# An antibody Fv at the surface of a BMC domain

The target is a BMC domain-containing protein from Bacillota, possibly a single domain of it: MKGTALGLIETVGLTAAVTALDAACKTADVTLVGYEKVIGAGKAVSVAIQVVGEVAAVQAAVNAGAAAGGRVGKVLAARVIPRPHEEVDQLIKKFEKNLKKEEKKEE

The starting binder is an antibody Fv with a heavy chain (HC) and a light chain (LC): VH: QVQLQESGPGLVKPSETLSVTCTVSGGEVSEFLIAWGWIRQPPGKGLEWIGSIIHEGLTYYNPSLKSRVTISVDTSKNQFSLKLSSVTAADTAVYYCARARVIVRPRRGGLFSSAIKHWGQGTLVTVSS VL: DIQMTQSPSTLSASVGDSVTITCRASQSISSYLAWYQQKPGKAPKLLIYKASTLRSGVPSRFSGSGSGTEFTLTISSLQPDDFATYYCQQNYNYPYTFGQGTKLEIK

The predicted pose of the binder on its target:
């Protein structure tokens, strides 16, 4: 179990997502544990990034990430879940497994 | 599966702009959390990192090249490009494009490139009168 | 800028020998170091990343070690295919920098 909070930032498009993640990680000690690209109605693309850490770190990271993302694009959502369910721990394990799969594909 | 191929001018005159394009196949230049980079190697010499682009608006350039470098992405052609202005003979090199994953480091903040697993074949650009 | 100093610049060895190439960083780079092999007229090929992790498909006679400022690449039981130029590279901080290279020649 790492950290006590989950942070979520959802943006329109990749540029805002990368900018939000960069700012979040520069601001506080948080760990990227997932992201999802979502294609909605009308082929709109959103990206949701997921970070974990101590509650205060995650709050700072999400605030800074949402602000930075909002300066270059649209932020659809920014949320902090202070005491995530055990399902979030399984999400973290799934993301780590997916990263290893991506490394194998590149080899 | 991902393949990178450079195309460049071969010969560029001093003071002009050198332009090299990298075509990506087996993957997309818009892939999330990928750093697309440029490295060069003067004939018979070592390797120099020129810069990288993660997405439009998030670029990193070698300070040794200062403001002469521009790296850009064209998603419609699945390409990324290097422009180097005001070239001299010192800019004669084989130019390589590269793909690396983005890493997020604990406590360092920000985004960095992994080691480079995918390189293009390289294209020689000569700066000569 | 983080300077990477490789030694030796040239190394002569015979098939079957074991050789070691060293790379020193001007400041700590933790374990953010890669080793590349390059043959004439070809692009560099990644052998080792994160200082000691072999890329899939790289023979086990290649090994890397070190952290901080001192790193080594060891090639045990040299094969004809191993005669090439080797570069280290740090990916700890911008700008990313390479060592000047080590040419491994057949004796």
């Amino acid at each position: 179990m790492k950290g006590t909070a989950l942070g979520l930032i959802e943006t329109v498009g990749l540029t805002a997502a990368v900018t939000a993640l960069d700012a979040a990680c520069k601001t506080a000690d948080v760990t990227l544990v997932g992201y999802e690209k979502v294609i909605g109605a009308g082929k709109a693309v959103s990206v949701a990034i997921q970070v974990v850490g101590e509650v205060a770190a995650v709050q700072a990271a999400v605030n800074a990430g949402a602000a930075a993302g909002g300066r270059v694009g649209k932020v659809l959502a920014a949320r902090v879940i202070p005491r995530p369910h055990e399902e979030v721990d399984q999400l973290i394990k799934k993301f780590e497994k997916n990263l290893k799969k991506e490394e194998k594909k590149e080899e | 599966q991902v393949q990178l191929q450079e195309s460049g001018p071969g010969l560029v005159k001093p003071s002009e702009t050198l332009s090299v394009t990298c075509t990506v196949s087996g993957g997309e230049v818009s892939e999330f959390l990928i750093a697309w980079g440029w490295i060069r190697q003067p004939p018979g010499k070592g390797l120099e990192w020129i810069g990288s682009i993660i997405h439009e608006g998030l670029t990193y350039y070698n300070p040794s090249l200062k403001s002469r470098v521009t790296i850009s992405v064209d998603t419609s052609k699945n390409q990324f490009s290097l422009k180097l202005s005001s070239v001299t003979a010192a800019d004669t090199a084989v130019y390589y494009c590269a793909r690396a994953r983005v890493i997020v480091r604990p406590r360092r903040g920000g985004l960095f490139s992994s080691a480079i697993k995918h390189w293009g074949q390289g294209t020689l650009v000569t700066v000569s009168s | 800028d983080i300077q990477m100093t490789q030694s030796p610049s040239t190394l002569s060895a015979s098939v079957g020998d074991s050789v070691t190439i060293t790379c020193r960083a001007s400041q700590s780079i933790s374990s953010y170091l890669a080793w590349y092999q390059q043959k004439p007229g070809k692009a560099p090929k990644l052998l080792i990343y994160k200082a000691s992790t072999l890329r899939s498909g790289v023979p086990s006679r290649f090994s890397g070690s070190g952290s901080g400022t001192e790193f080594t690449l060891t090639i045990s039981s040299l094969q004809p295919d191993d005669f090439a130029t080797y570069y280290c590279q740090q990916n700890y901080n911008y700008p990313y920098t390479f060592g000047q290279g080590t040419k491994l020649e057949i004796k």

The site has a hydrophobic patch, formed by helical Leu14, Ala17, Val18 and Leu21 together with Leu32, Tyr35, Val47 and Ile49 on the strands. Thr15 and Lys37 lie at its borders. The helix continues through Asp22, Cys25, Lys26 and Thr27 into a loop carrying Ala28 and Asp29, while the target's tail presents Glu102, Glu103, Glu106 and Glu107. At the start, CDR-H1 covers the patch, CDR-H2 meets Leu14 and Thr15, and CDR-H3 reaches both the helix end and the tail, which CDR-L2 also touches.

All structures and binding effects described here are predicted by computation, and none is measured. Each mutant is made from the running best and compared with it. Binder residues carry an HC or LC label and are numbered sequentially along each chain; unlabelled residues belong to the target.

## The helix and the acidic tail

The swap HC R108G, in CDR-H3, leaves predicted affinity about the same, and the starting design remains the running best. HC Arg108 has no stable contact with the target, and the glycine only grazes Cys25, Lys26, Ala28 and Asp29. The long, charged side chain appears dispensable in this pose.

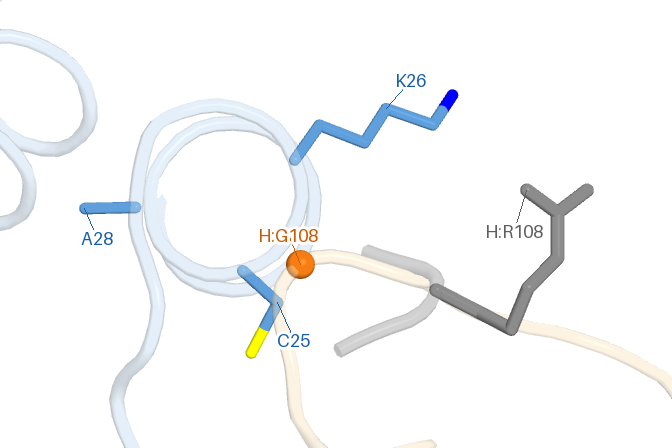
HC R108G near target Cys25, Lys26 and Ala28, with the old binder laid onto the new pose and the old side chain in gray, the new residue in orange and the target in blue. The close-ups each come from a single predicted structure, whose polar contacts are dashed; the text goes by what most predictions agree on, which may be fewer bonds.

With HC H55T, in CDR-H2, predicted affinity is higher, and this mutant becomes the running best. The histidine lies against Leu14 and Thr15, whereas the threonine meets Leu14 and Val18. A compact, branched side chain probably suits this largely nonpolar helix face better than an imidazole ring.

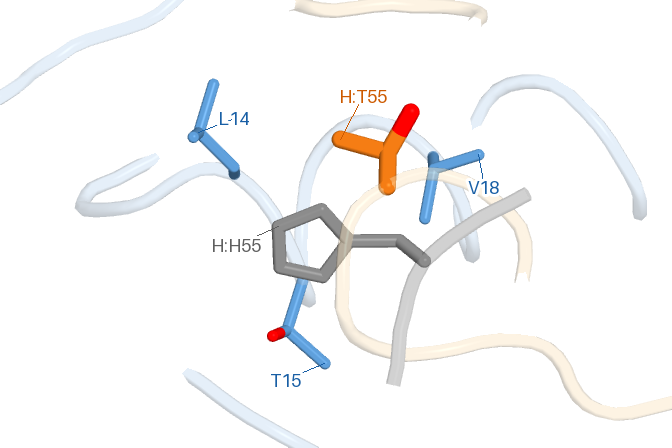
HC H55T beside target Leu14, Thr15 and Val18.

HC R101I, in CDR-H3, comes out behind in the prediction and is dropped. Isoleucine rests on Glu103 and Glu106 just as arginine does, but offers their carboxylates no positive charge, which is the likely cost. Elsewhere, HC Thr55 trades Leu14 for packing and a hydrogen bond with Thr15, HC Ser114 reaches Glu107, and HC Arg108 loses the contact it has in the running best with Thr27 and Ala28.

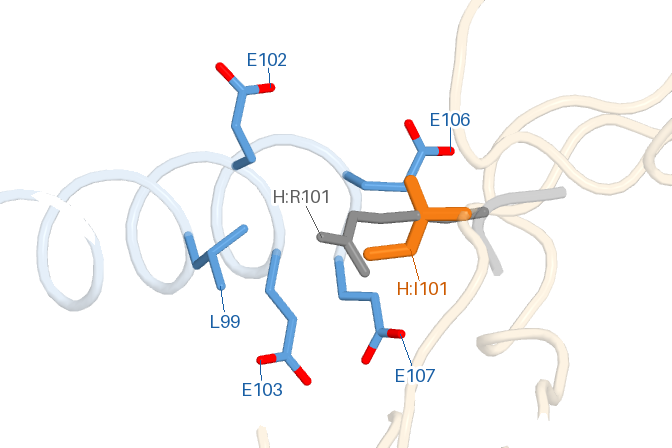
HC R101I among target Glu102, Glu103, Glu106 and Glu107.

## The hydrophobic patch and its charged borders

The CDR-H1 mutant HC F32Y is far less likely to bind, by the model, and is not kept. HC Phe32 sits among Leu14, Ala17, Val18, Tyr35, Val47 and Ile49. The tyrosine mutant yields no reliable pose, so its contacts cannot be read. One plausible cause is the cost of burying a hydroxyl among nonpolar side chains.

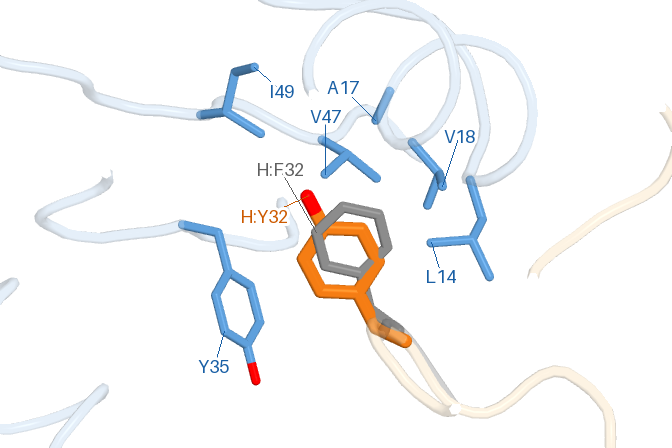
HC F32Y with target Leu14, Ala17, Val18, Tyr35, Val47 and Ile49.

HC S30D in CDR-H1, together with HC I103R in CDR-H3, comes out ahead in the prediction, and both swaps are carried forward. HC Ser30 only brushes Leu14 and Lys37, but the aspartate forms a salt bridge with Lys37. HC Ile103 has no lasting contact, but the arginine bridges to Glu103.

CDR-H2 also shifts: HC Ile54 gains Val18, HC Thr55 packs against Thr15, the HC Glu56 backbone hydrogen-bonds to Thr15, and HC Leu58 leaves Asp22. Both swaps place a charge opposite a complementary one, though their separate shares of the gain are unknown.

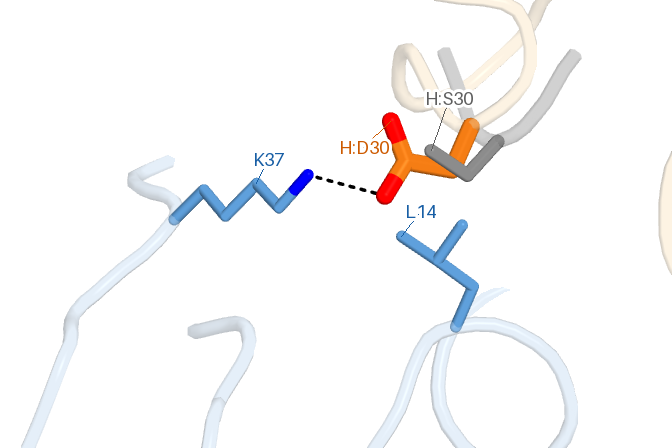
HC S30D beside target Leu14 and Lys37.

Predicted affinity is lower for the CDR-H3 pair HC R99N and HC R108W, and neither is retained. HC Arg99 packs against Glu106 and forms a salt bridge with it, while the shorter, neutral asparagine holds no steady contact. HC Trp108 keeps the arginine's contacts with Lys26, Thr27 and Ala28 and adds Asp29. The lost bridge is a reasonable suspect, but the bulky indole may also be responsible.

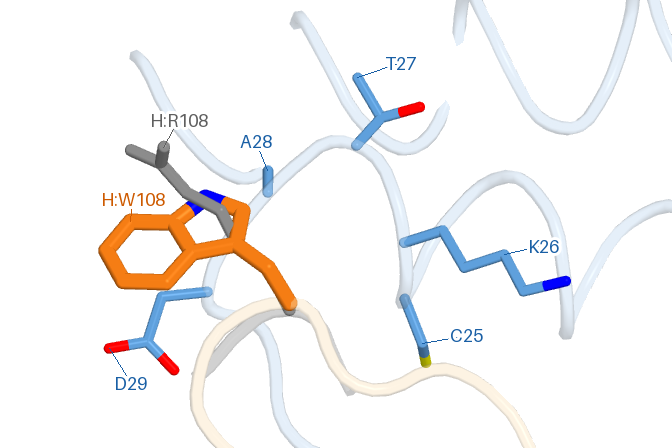
HC R108W along target Cys25, Lys26, Thr27, Ala28 and Asp29.

Combining HC F32Y with LC R55K, in CDR-L2, gives a mutant that is less likely to bind, by the model, so the running best stands. Here the tyrosine keeps the phenylalanine's neighbors and hydrogen-bonds to the backbone of Ala17. LC Arg55 only skims Glu106 and Glu107, and the lysine makes no stable contact. The new hydrogen bond may not repay burial of the hydroxyl, although the LC swap prevents a clean assignment.

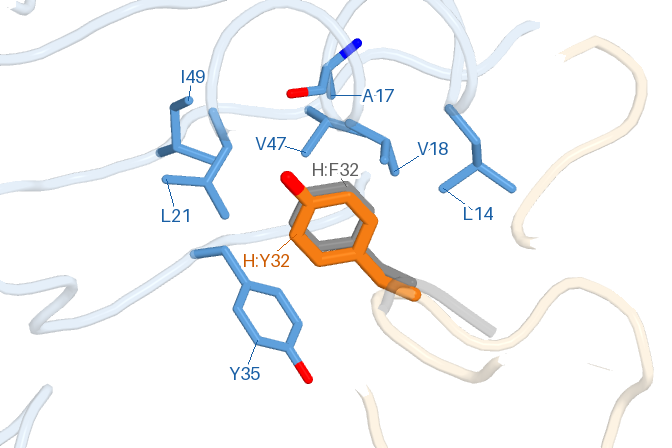
HC F32Y among target Leu14, Ala17, Val18, Leu21, Tyr35, Val47 and Ile49.

HC R103N with HC V104F, both in CDR-H3, comes out level in the prediction and is not adopted. The asparagine gives up the salt bridge and hardly reaches Glu103, which HC Arg101 now touches. HC Val104 lies on Cys25 and Leu32, whereas the larger phenylalanine lies on Leu21, Asp22 and Cys25, and HC Leu111 loses Leu21. Either the new packing offsets the lost bridge or neither matters much.

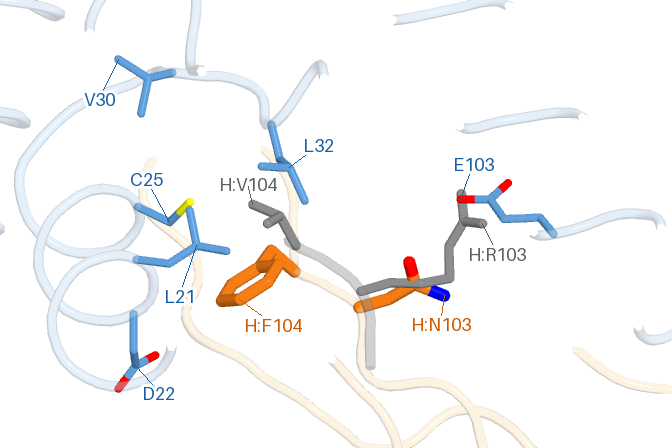
HC V104F and HC R103N with target Leu21, Asp22, Cys25, Leu32 and Glu103.

## Thr15, the helix end and the tail

HC T55V is about as likely to bind, by the model, as the running best, which keeps its threonine. HC Thr55 packs against Thr15 and hydrogen-bonds to it. Valine, similar in shape but lacking the hydroxyl, packs against Thr15 and Val18. Elsewhere, HC Glu31 is no longer close to the like-charged Glu102. The tie suggests that a small, branched shape matters more here than the hydrogen bond.

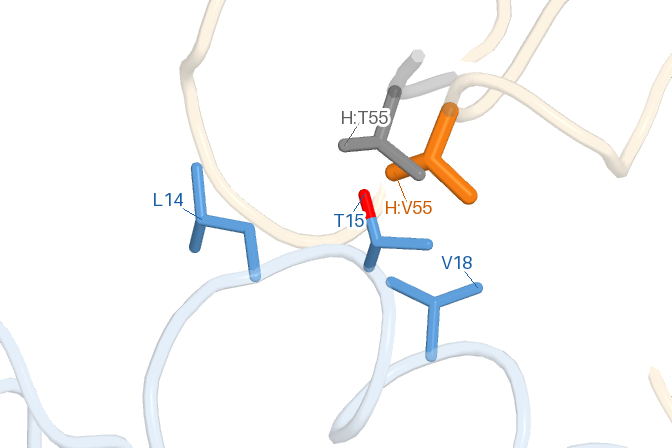
HC T55V beside target Leu14, Thr15 and Val18.

Under HC R108D, predicted affinity is much lower, and the swap is discarded. The arginine lies along Lys26, Thr27 and Ala28, but the aspartate has no stable contact, and new packing of HC Lys117 on Glu107 does not compensate. Because glycine is tolerated in the starting design, the penalty probably comes from adding a negative charge near Asp29 more than from losing the arginine.

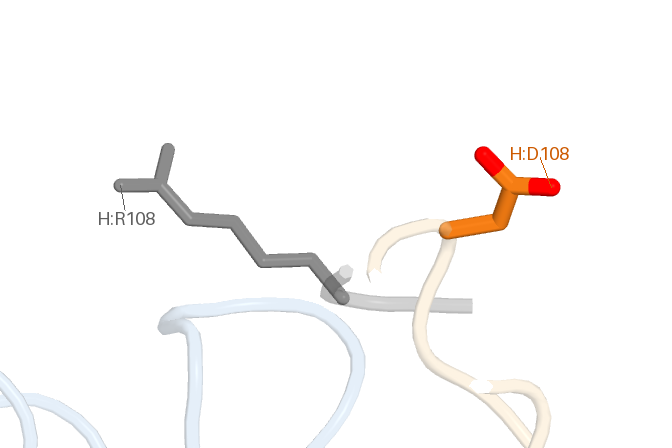
HC R108D, with the old binder laid onto the new pose and no target residue close enough to be drawn.

HC K117N, at the base of CDR-H3, makes little difference to predicted affinity and is not carried forward. The lysine packs against Glu106 and forms a salt bridge with Glu107. The asparagine keeps the packing and hydrogen-bonds to the Glu106 backbone, while HC Arg101 gains contact with Glu103. A neutral polar contact seems able to replace this exposed ion pair.

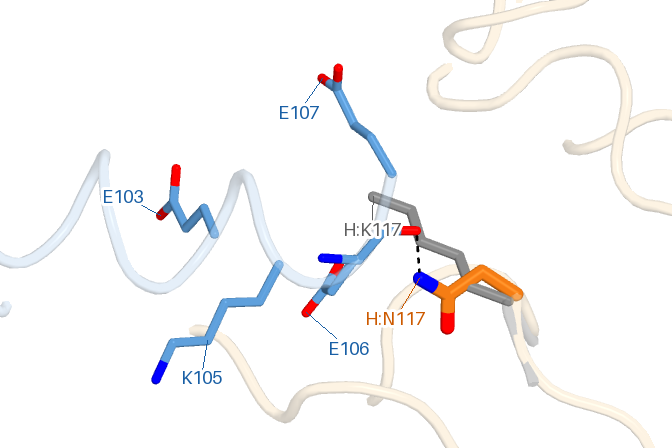
HC K117N near target Glu103, Lys105, Glu106 and Glu107.

The CDR-H3 double mutant HC G110I and HC K117S falls behind in the prediction and is set aside. HC Gly110 lightly touches Asp22, Cys25 and Lys26, while the isoleucine packs against Val18 and Asp22 and hydrogen-bonds to Asp22 through its backbone. HC Ser117 loses the Glu107 bridge and scarcely meets Glu106.

The loop's other contacts change too. HC Pro106 gains Asp29 and Val30, and HC Arg107 makes a main-chain hydrogen bond with Cys25, but HC Arg103 loses its Glu103 bridge and HC Arg108 leaves Lys26 and Thr27. A branched residue may distort a turn that glycine accommodates, though the serine could equally contribute.

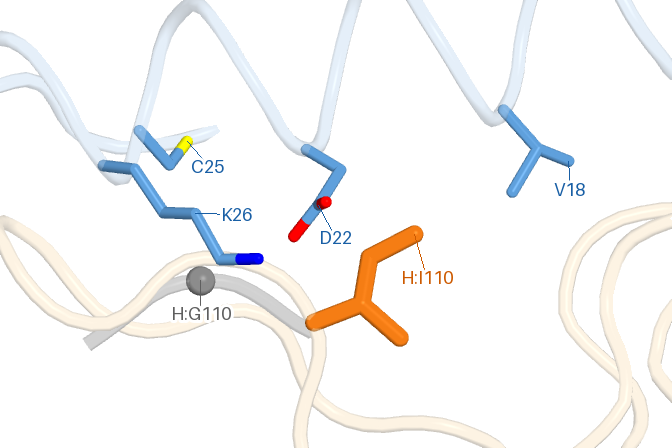
HC G110I beside target Val18, Asp22, Cys25 and Lys26.

On the present running best, HC R108G neither gains nor loses ground in the prediction, and the arginine stays. Its packing along Lys26, Thr27 and Ala28 gives way to glancing glycine contacts with Cys25, Lys26, Ala28 and Asp29. That packing apparently adds little, or the flexibility of glycine makes up for it.

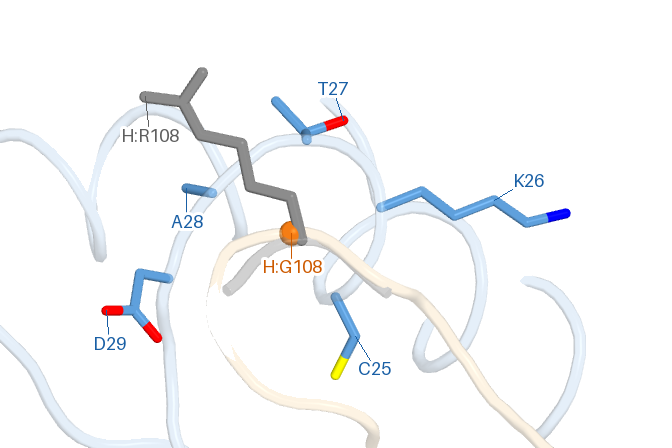
HC R108G near target Cys25, Lys26, Thr27, Ala28 and Asp29.

## The nonpolar face and the Asp29 loop

Predicted affinity is essentially unchanged by HC F32L, and the phenylalanine is retained. Leucine still meets Leu14, Val18, Tyr35 and Val47 but no longer reaches Ala17 or Ile49, and HC Lys117 loses its packing on Glu106. The patch seems to need a nonpolar occupant without requiring an aromatic one.

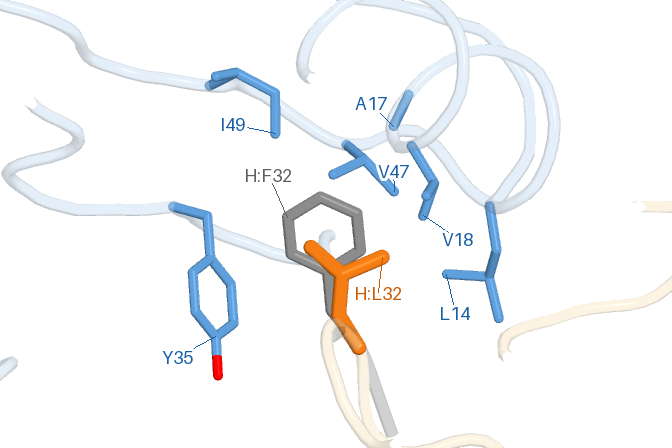
HC F32L among target Leu14, Ala17, Val18, Tyr35, Val47 and Ile49.

HC L58I, in CDR-H2, is more likely to bind, by the model, and becomes the running best. The leucine touches Val18 alone, whereas the isoleucine spans Thr15 and Val18. The two are isomers, so the gain probably reflects shape: branching closer to the backbone may fit the side chain more snugly against the helix.

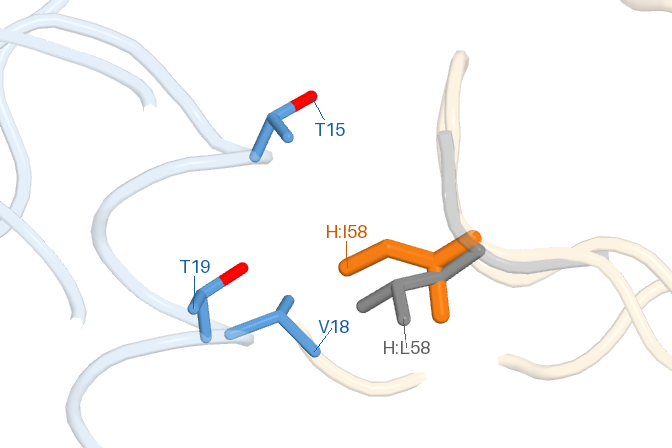
HC L58I beside target Thr15, Val18 and Thr19.

Made on this background, HC F32Y comes out far behind in the prediction and is rejected. Tyrosine keeps Leu14, Ala17, Val18, Tyr35 and Val47, but loses Ile49 and shows no hydrogen bond. Since leucine also loses Ile49 without penalty, the hydroxyl, with its polarity and added length, is the likelier cause.

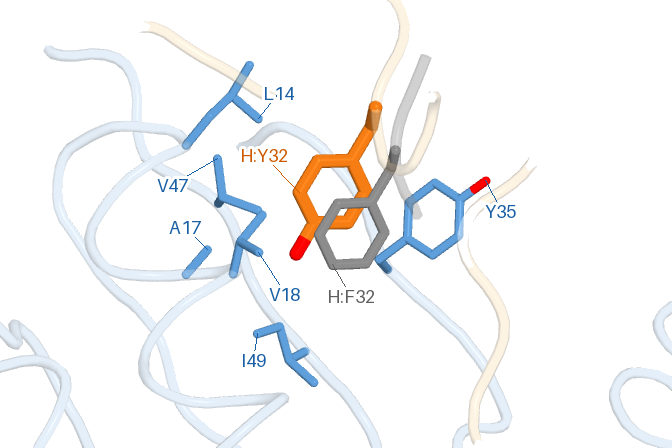
HC F32Y with target Leu14, Ala17, Val18, Tyr35, Val47 and Ile49.

For HC R108D on the same background, predicted affinity is lower, and the running best is unchanged. The arginine runs along Lys26, Thr27, Ala28 and Asp29, while the aspartate stays out of steady contact. HC Gly109 and HC Gly110 lose their main-chain hydrogen bonds with Cys25, and the HC Arg107 backbone switches from Asp29 to Cys25. HC Val104 gains Leu21 and HC Pro106 gains Asp29. This pattern is consistent with an unwelcome negative charge shifting the loop.

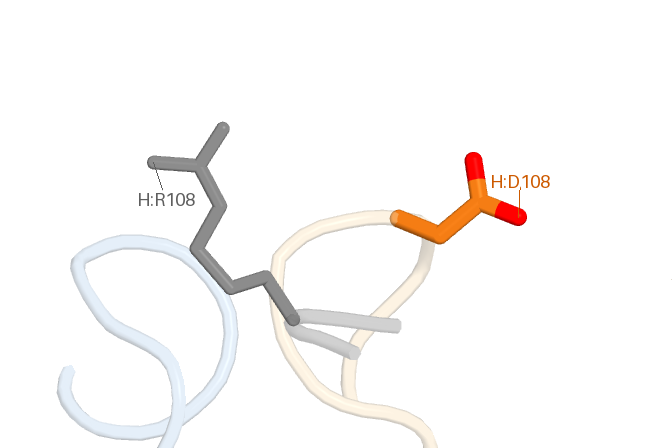
HC R108D, shown with the old binder laid onto the new pose and with no target residue near enough to draw.

## The resulting interface

The best design overall carries HC S30D, HC H55T, HC L58I and HC I103R. It comes out far ahead of the start in the prediction, and its interface is modelled with confidence.

Its sequence is: VH: QVQLQESGPGLVKPSETLSVTCTVSGGEVDEFLIAWGWIRQPPGKGLEWIGSIITEGITYYNPSLKSRVTISVDTSKNQFSLKLSSVTAADTAVYYCARARVRVRPRRGGLFSSAIKHWGQGTLVTVSS VL: DIQMTQSPSTLSASVGDSVTITCRASQSISSYLAWYQQKPGKAPKLLIYKASTLRSGVPSRFSGSGSGTEFTLTISSLQPDDFATYYCQQNYNYPYTFGQGTKLEIK

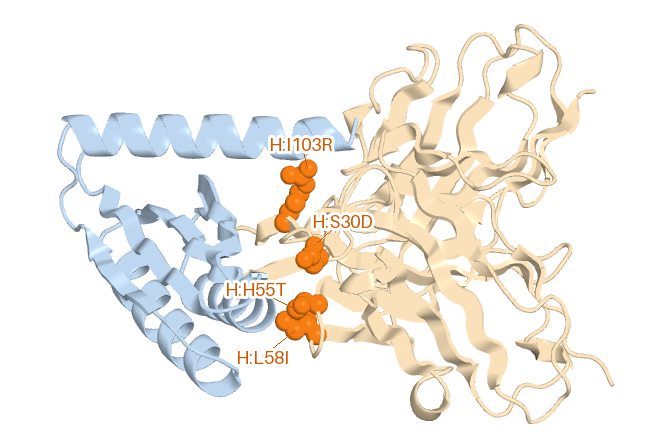
The whole final complex, with the target in pale blue, the binder in pale orange and the side chains that differ from the start as orange spheres.

The predictions favor a nonpolar side chain at HC 32, either phenylalanine or leucine, on the patch around Leu14, Val18, Tyr35 and Val47. Along Thr15 and Val18 they favor side chains branched near the backbone: threonine or valine at HC 55 and isoleucine at HC 58. HC Leu33, HC Ile54, HC Val104 and HC Leu111 complete the packing, and HC Gly109 and HC Gly110 hold Cys25 through the main chain, although none of these is tested alone.

At the borders, the predictions favor complementary charge. HC Arg101 faces Glu106, and HC Asp30 and HC Arg103, which are supported only as a pair, face Lys37 and Glu103. Positive charge appears optional at HC 108 and HC 117, which accept glycine and asparagine respectively.

The clearest things to avoid, by the model, are tyrosine at HC 32, aspartate at HC 108 and isoleucine at HC 101. HC R99N with HC R108W, and HC G110I with HC K117S, are disfavored as pairs, even though each creates new contacts.